Substitutions in a nanobody designed against a Lachnospiraceae mRNA interferase

Target, mRNA interferase from Lachnospiraceae: MVKNNHSRDIALRRGNIVWVDFGIYANRSKQGGIRPACIVSNNKCNEHSPVVTVVPITSKSKKKGLPTHIDVDKKDASGLIRDSVALTEQIQSIDKMDIRKVSGMITNQSVMKKITGGIAIQCGIYLMPELD

Starting nanobody, numbered sequentially along the chain: QVQLQESGGGLVQPGGSLRLSCAASGTTYDIPVMGWYRQAPGKERELVASIMVGEPPDYAESVEGRFTISRDNVKNTLYLQMNSLKPEDTAMYYCRDFISDSWGQGTQVTVSS

Backbone model:
């Protein structure tokens, strides 16, 4: 019997790397299934809300030359199995119940700042897009 | 708890091939990410290959082009096809379910002339 499979009781912090069941998005631009993501919501929200905000993580081989694609290499985090990319343009809210595992944390604060910058670009904060 | 059992190791000459298997039991659902690790005596365990649903396989640089990871999701069995084996591939090989952090007992691969 799997112990503690109720993700709402897991302590979550900004920068945590989690594995999330994103469900089925088979005919959409978002990746479905169980995938890694980085928690980017503030820790007050992480403590008190049934939802958290995440940025999906994918393999570096899927990186495109977008300012919203932020490198997250194995050396920058615990709990990564490969050099990866955070897709800040795919920022989304998820229910804590969909978290299957907390695998680690981004430990390089420069990387966290870049992730924050990518989110700001995606959300039009600072309004400094490249050429558009 | 997921239980993992490796098999297929053995003694092989340089340039030879082996196919490792890792049978998963203790679960009826697909395991979303698995990998093969190896550990030579006196060295740290290192990731050799990993496979995740919806992503291409990933390989350590030292085995790229020689090893192929695959899996049979119906049987929950992970494979590692190892071609063009070299003496530096000598190690104990382990499979891992990354979500449950389960490890197999390992299977020895020895490449020597």
């Amino acid at each position: 019997m799997v112990k503690n499979n109720h993700s709402r009781d897991i302590a979550l912090r900004r920068g945590n790397i989690v594995w999330v069941d994103f469900g089925i998005y088979a005919n959409r631009s978002k990746q479905g299934g169980i995938r890694p993501a980085c928690i980017v919501s503030n820790n007050k929200c992480n403590e008190h809300s049934p939802v958290v905000t995440v940025v999906p993580i994918t393999s570096k081989s899927k990186k495109k030359g977008l300012p919203t694609h932020i490198d997250v290499d194995k050396k920058d985090a615990s709990g990564l199995i490969r050099d990866s990319v955070a897709l800040t343009e795919q920022i989304q809210s998820i229910d804590k119940m969909d978290i299957r595992k907390v695998s680690g944390m981004i430990t390089n604060q420069s990387v966290m700042k870049k992730i924050t910058g990518g989110i700001a670009i995606q959300c039009g904060i600072y309004l400094m897009p490249e050429l558009d | 708890q997921v239980q993992l059992q490796e098999s297929g190791g053995g003694l092989v000459q340089p340039g030879g091939s082996l196919r490792l298997s890792c049978a998963a039991s203790g679960t009826t659902y697909d395991i979303p990410v698995m990998g093969w690790y190896r550990q030579a005596p006196g060295k740290e365990r290192e990731l050799v290959a990993s496979i995740m649903v919806g992503e291409p396989p990933d390989y350590a640089e030292s085995v790229e082009g020689r090893f192929t990871i695959s899996r049979d999701n119906v049987k929950n069995t992970l494979y590692l096809q190892m071609n063009s084996l070299k003496p530096e591939d000598t190690a104990m090989y382990y499979c891992r379910d990354f979500i449950s952090d389960s490890w197999g007992q390992g299977t020895q691969v020895t490449v020597s002339s």

All structures and changes in binding were predicted by computation, and none was checked by experiment.

Round 1 combined V33I in CDR1, G54A in CDR2 and D101Y in CDR3. In the starting nanobody, Val33 lay against target Trp19, Gly54 had a backbone hydrogen bond to target Lys62, and Asp101 formed a salt bridge with target Lys101. The variant was a far poorer predicted binder and could not be placed reliably on the target. Tyrosine removed the charge needed for the salt bridge, a plausible cost, but the three effects could not be separated.

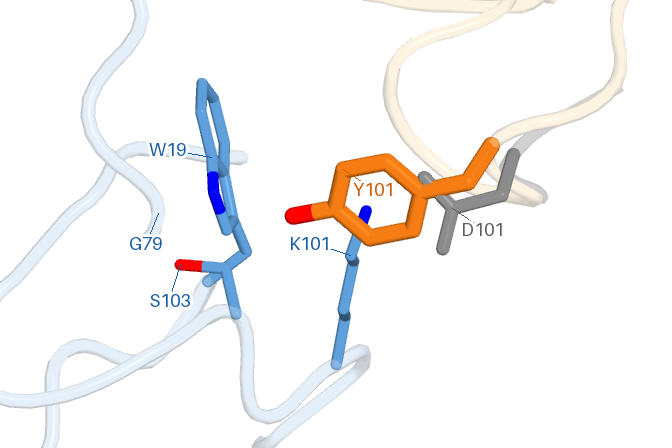
D101Y overlaid on the parent pose near target Trp19, Gly79, Lys101 and Ser103, with the old side chain gray, the new one orange and target residues blue. Each close-up shows one of several predicted models, with close polar atoms joined by dashes; a bond that most other predictions lack is treated as absent in the text.

Round 2 tested P56S in CDR2, where the backbone of Pro56 was hydrogen-bonded to target Arg82. This gave a much poorer predicted binder, with no dependable binding geometry. Serine can make the same backbone bond, so the loss may have reflected a more flexible loop or the removal of a nonpolar side chain.

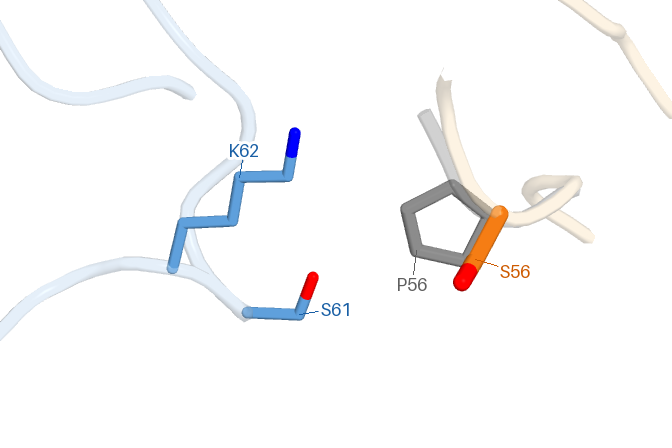
P56S overlaid on the parent pose near target Ser61 and Lys62.

In round 3, P56L replaced the same proline, again at the backbone contact with target Arg82. The variant was a comparable predicted binder, and the parent sequence was kept. Leu56 preserved the hydrogen bond. The proline ring was therefore dispensable, and the contrast with serine suggested that nonpolar character mattered more than rigidity.

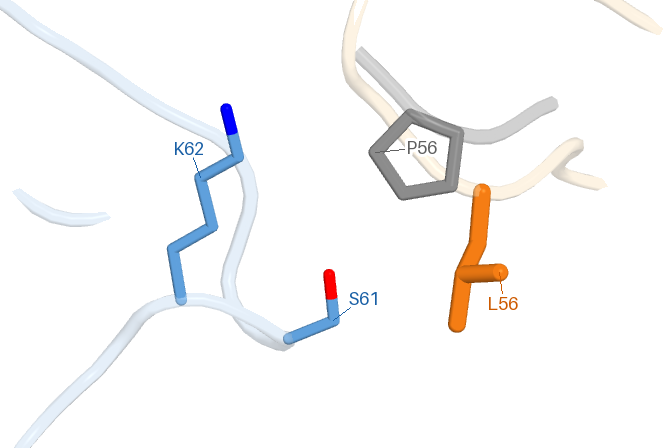
P56L near target Ser61 and Lys62.

Round 4 introduced D101W alone, replacing the CDR3 aspartate that paired with target Lys101. A far poorer predicted binder resulted, and its position on the target was uncertain. Tryptophan is bulky and uncharged, so it probably sacrificed the ion pair without a useful contact in return. Binder Arg96 also lay close to that lysine, and the aspartate may have offset the repulsion between them.

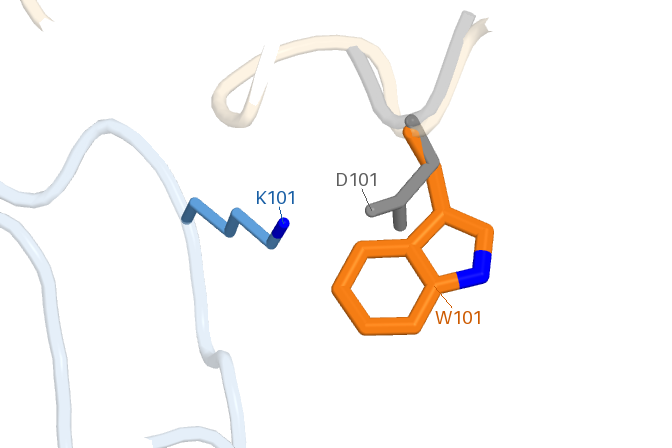
D101W overlaid on the parent pose near target Lys101.

Round 5 made three CDR2 substitutions, V53A, P56L and D58A. Val53 and Pro56 had backbone hydrogen bonds to target Arg35 and Arg82, respectively, and Asp58 rested against Arg82. Together they produced a much poorer predicted binder that lacked a well-defined pose. Because P56L had been tolerated alone, suspicion fell on the alanines, which trimmed one side chain and removed a negative charge beside an arginine. Neither was tested separately.

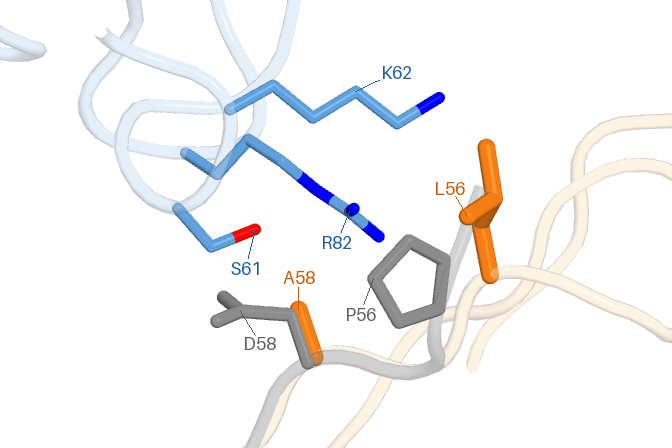
P56L and D58A overlaid on the parent pose near target Ser61, Lys62 and Arg82.

Round 6 placed G54S at the CDR2 glycine whose backbone bonded to target Lys62. The variant was neither a better nor a poorer predicted binder to any clear degree, and it was not adopted. Ser54 retained the backbone bond, suggesting that the position had room for a small side chain but gained little from it.

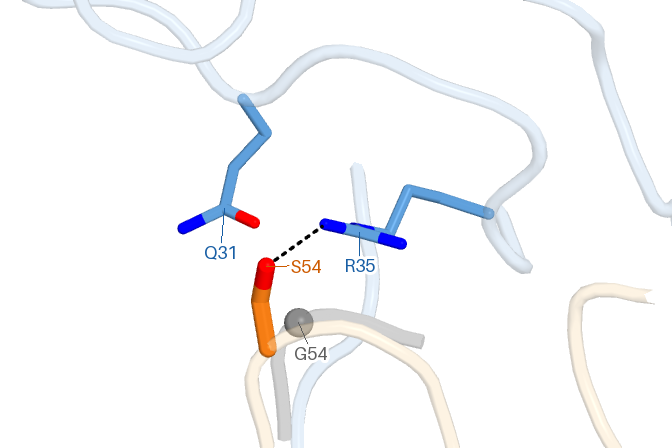
G54S near target Gln31 and Arg35.

Round 7 combined Y29S and I31L in CDR1 with I51V in CDR2. Tyr29 and Ile31 had no persistent contact with the target, and Ile51 only grazed target Arg82. This variant was a better predicted binder and became the parent sequence. Ser29 and Leu31 likewise made no lasting contact, and Val51 remained marginal to Arg82, so the contacts did not explain the gain. An effect on loop shape was possible, but no single substitution could be credited.

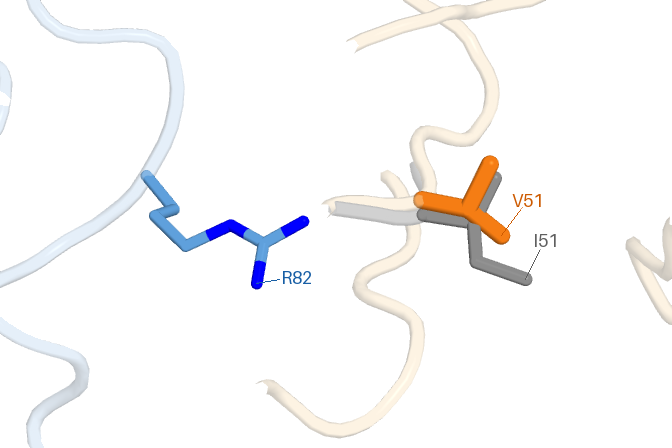
I51V near target Arg82.

The substitution in round 8 was V53T in CDR2. In the new parent sequence, Val53 no longer held a steady contact with the target. Threonine made the nanobody a better predicted binder and was carried forward. Thr53 formed a backbone hydrogen bond to target Arg35, and neighboring Met52 gained contact with target Ile81. Threonine resembles valine in shape but carries a hydroxyl, which may have suited these polar surroundings and helped the loop settle against the target.

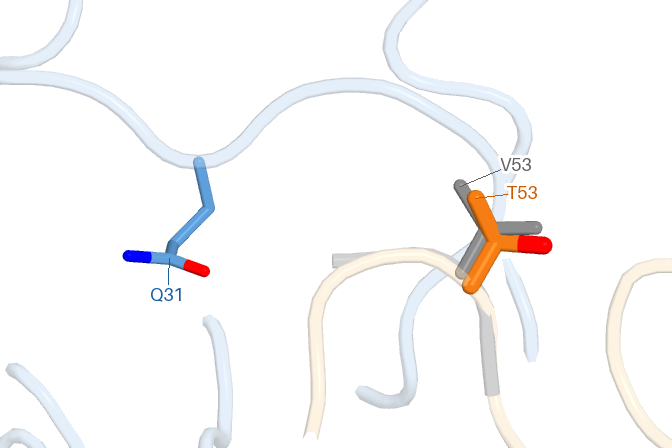
V53T near target Gln31.

Round 9 tested G54W, at a glycine that now only brushed target Arg35 and Lys62. The outcome was a poorer predicted binder, and the substitution was dropped. Trp54 lay against target Gly33, Ile34 and Arg35, so added contact did not translate into a gain. Given the earlier tolerance of serine, the large ring probably disturbed the fit of CDR2.

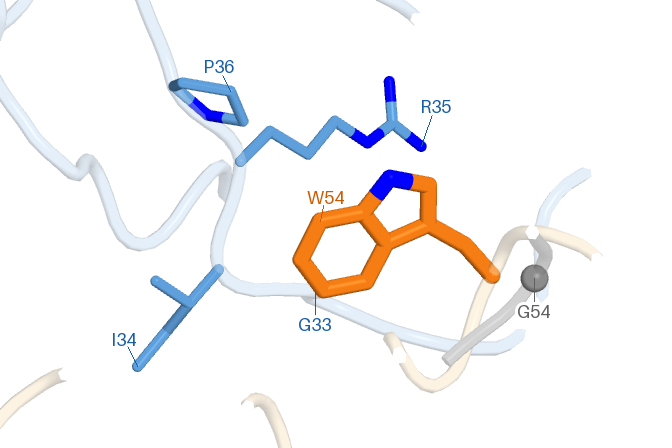
G54W near target Gly33, Ile34, Arg35 and Pro36.

In round 10, V33I was made on its own at the CDR1 valine that lay against target Trp19. It yielded a poorer predicted binder than the parent sequence. Ile33 still touched Trp19, but binder Met52 lost its contact with target Ile81. The extra carbon may have crowded a closely fitted hydrophobic cluster. This cost could also have contributed to the result of round 1.

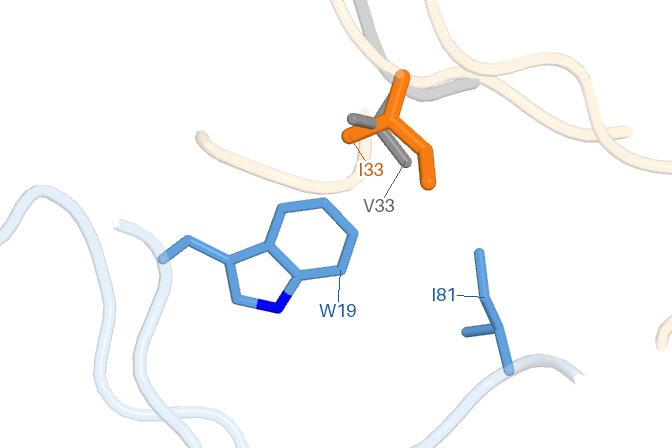
V33I near target Trp19 and Ile81.

Round 11 combined S50Y and E55W in CDR2 with F98Q in CDR3. Ser50 was hydrogen-bonded to target Arg82, while Glu55 bonded to target Thr58 and Ser59 and formed a salt bridge with Lys62. Phe98 contacted target Trp19, Ile81, Lys101 and Ser103, with a backbone hydrogen bond to Lys101. The triple variant was a far poorer predicted binder, for which no reliable complex emerged. It put large aromatic groups at polar contacts and a polar group at a largely hydrophobic one, and any of these mismatches could have been responsible.

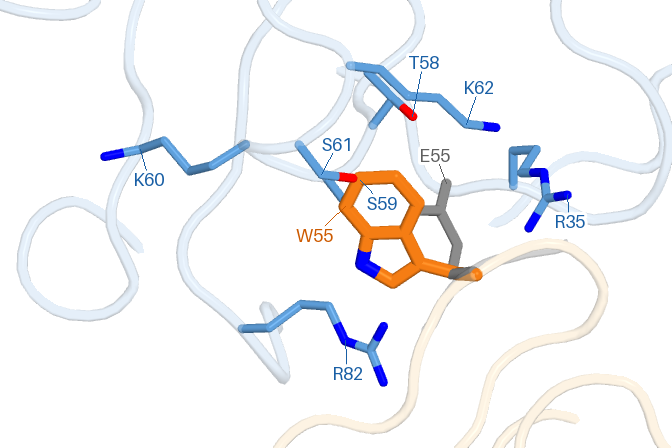
E55W overlaid on the parent pose near target Arg35, Thr58, Ser59, Lys62 and Arg82.

Round 12 comprised L31I in CDR1 and T53V and D58K in CDR2. Leu31 had no lasting target contact, Thr53 bonded through its backbone to target Arg35, and Asp58 lay against target Arg82. The result was a much poorer predicted binder with an unresolved pose. The first two substitutions restored residues of the starting nanobody, which had adopted a defined pose. Repulsion between Lys58 and Arg82 was thus a likely contributor, although it was not isolated, and reverting Thr53 also undid an earlier gain.

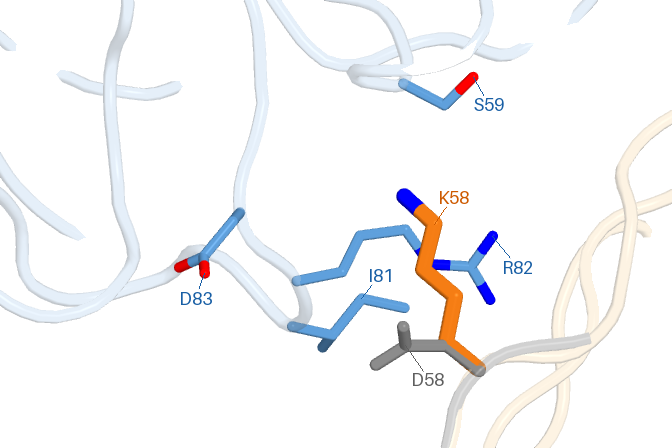
D58K overlaid on the parent pose near target Ser59, Ile81, Arg82 and Asp83.

Round 13 examined D30G at a CDR1 aspartate with no regular target contact. The variant was an essentially equivalent predicted binder, and the parent sequence stood. Gly30 also stayed clear of the target. Binder Met52 lost contact with target Ile81 and binder Ile99 with target Ile34, apparently at little cost. This cautioned against attributing the outcomes of rounds 8 and 10 to the Met52 contact alone.

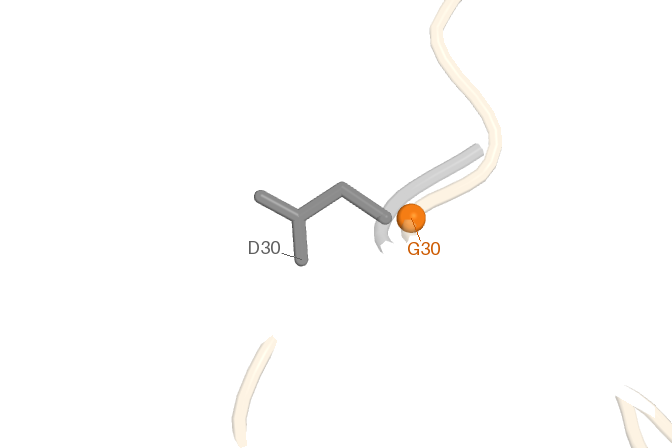
D30G, with no target residue close enough to be drawn.

Round 14 introduced M52E in CDR2, where the methionine lay against target Trp19, Ile81 and Arg82. A better predicted binder emerged and became the parent sequence. Glu52 kept the contact with Trp19, gave up Ile81 and formed a salt bridge with Arg82. Binder Glu55 drew against target Ser59 and gained a hydrogen bond to its backbone, while binder Ser50 lost its hydrogen bonding to Arg82. Glutamate probably suited the site because its methylene groups could still meet the tryptophan while its carboxylate paired with the arginine.

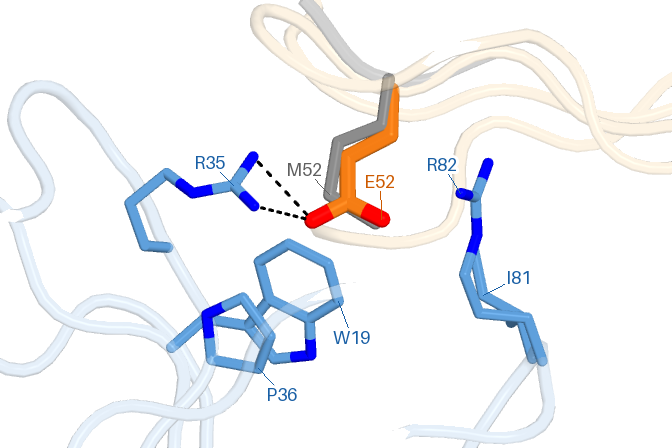
M52E near target Trp19, Arg35, Pro36, Ile81 and Arg82.

Round 15 tested E55W by itself. In this parent sequence, Glu55 formed salt bridges with target Arg35 and Lys62 and hydrogen bonds with Thr58 and Ser59. With tryptophan, the nanobody was a far poorer predicted binder. Trp55 lay against Thr58 and Ser59 but made none of those polar interactions. Binder Gly54 also lost its backbone bond to Lys62, and a regained hydrogen bond from binder Ser50 to target Arg82 did not compensate. The carboxylate appeared to anchor CDR2 in this basic site, and its removal may have accounted for much of the loss in round 11.

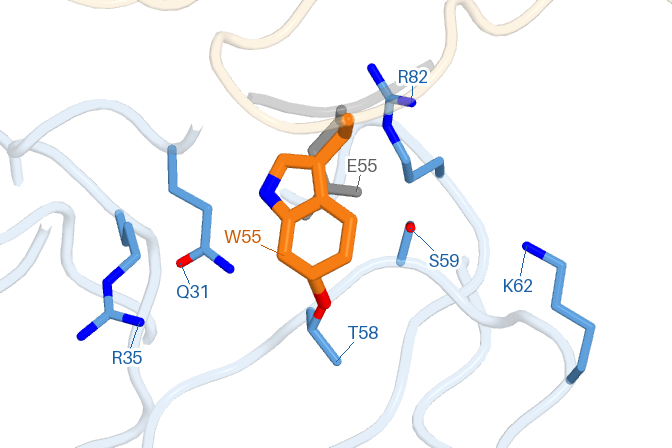
E55W near target Gln31, Arg35, Thr58, Ser59, Lys62 and Arg82.

In round 16, I99V shortened the CDR3 isoleucine that rested on target Trp19. The variant proved a much poorer predicted binder. Val99 still touched Trp19, but binder Glu55 lost its close packing with target Ser59 and the hydrogen bond to that residue's backbone. A looser fit at Trp19 may have shifted the whole nanobody, although the contacts only partly explained so large an effect.

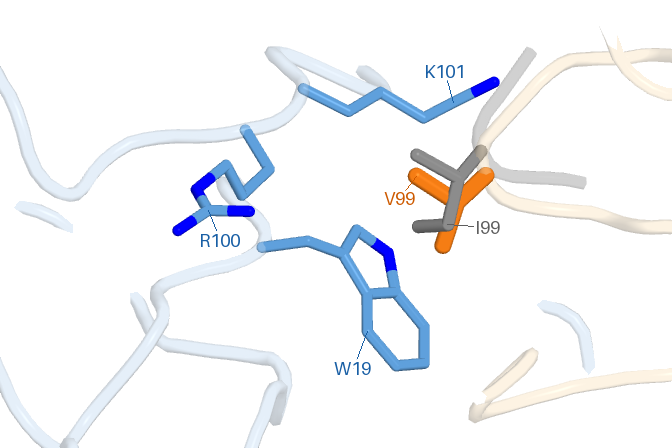
I99V near target Trp19, Arg100 and Lys101.

Round 17 tested P56K at the CDR2 proline whose backbone bonded to target Arg82. Lysine gave a poorer predicted binder and was not retained. The backbone bond survived, so the cost probably came from placing a positive charge near target Lys62 and Arg82. With the serine and leucine results, this pointed to a preference for a nonpolar side chain at position 56.

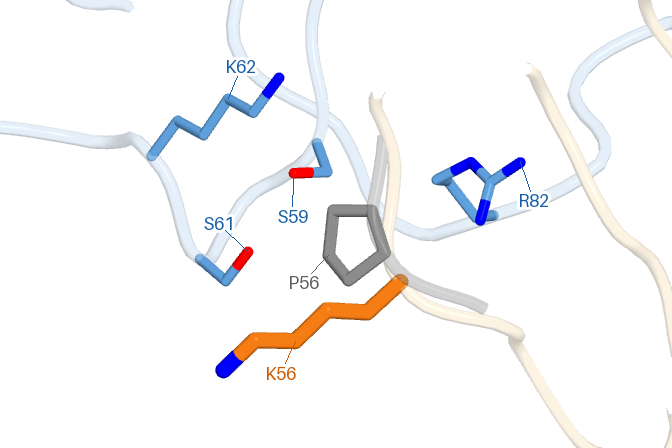
P56K near target Ser59, Ser61, Lys62 and Arg82.

The best design overall was the variant from round 14, carrying Y29S, I31L, I51V, M52E and V53T. It was a far better predicted binder than the starting nanobody, and its interface was modelled with confidence.

Final nanobody: QVQLQESGGGLVQPGGSLRLSCAASGTTSDLPVMGWYRQAPGKERELVASVETGEPPDYAESVEGRFTISRDNVKNTLYLQMNSLKPEDTAMYYCRDFISDSWGQGTQVTVSS

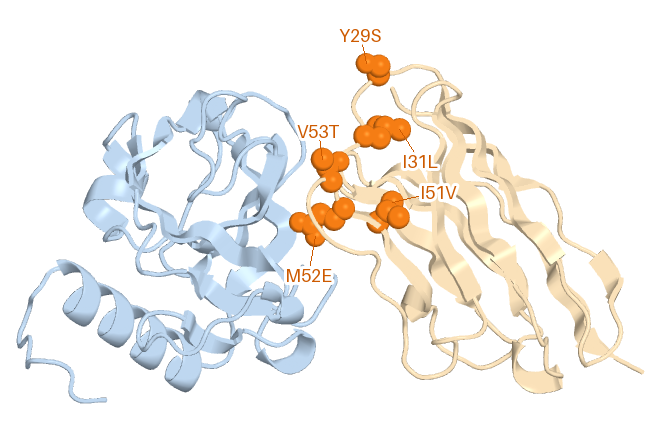
The final complex, with the target pale blue, the nanobody pale orange and side chains that differ from the start shown as orange spheres.

The predictions favored a binder that paired closely fitted hydrophobic side chains with acidic ones. Binder Val33, Phe98 and Ile99 covered target Trp19, with Phe98 and framework Leu47 meeting target Ile81 and Pro32 meeting target Ile34. Size mattered around Trp19, since adding a carbon at position 33 and removing one at position 99 were both unfavorable. The target's basic residues were best matched by carboxylates: Glu52 for Arg82, Glu55 for Arg35 and Lys62, and Asp101 for Lys101. Asp58 beside Arg82 also appeared worth keeping, though it was changed only in combination.

Along the CDR2 stretch that bonded to the target through its backbone, the predictions favored threonine at position 53, a small residue such as glycine or serine at 54, and proline or leucine at 56. They disfavored large aromatic groups in place of Gly54, Glu55 or Asp101, serine at position 56, and added positive charge near target Lys62 and Arg82.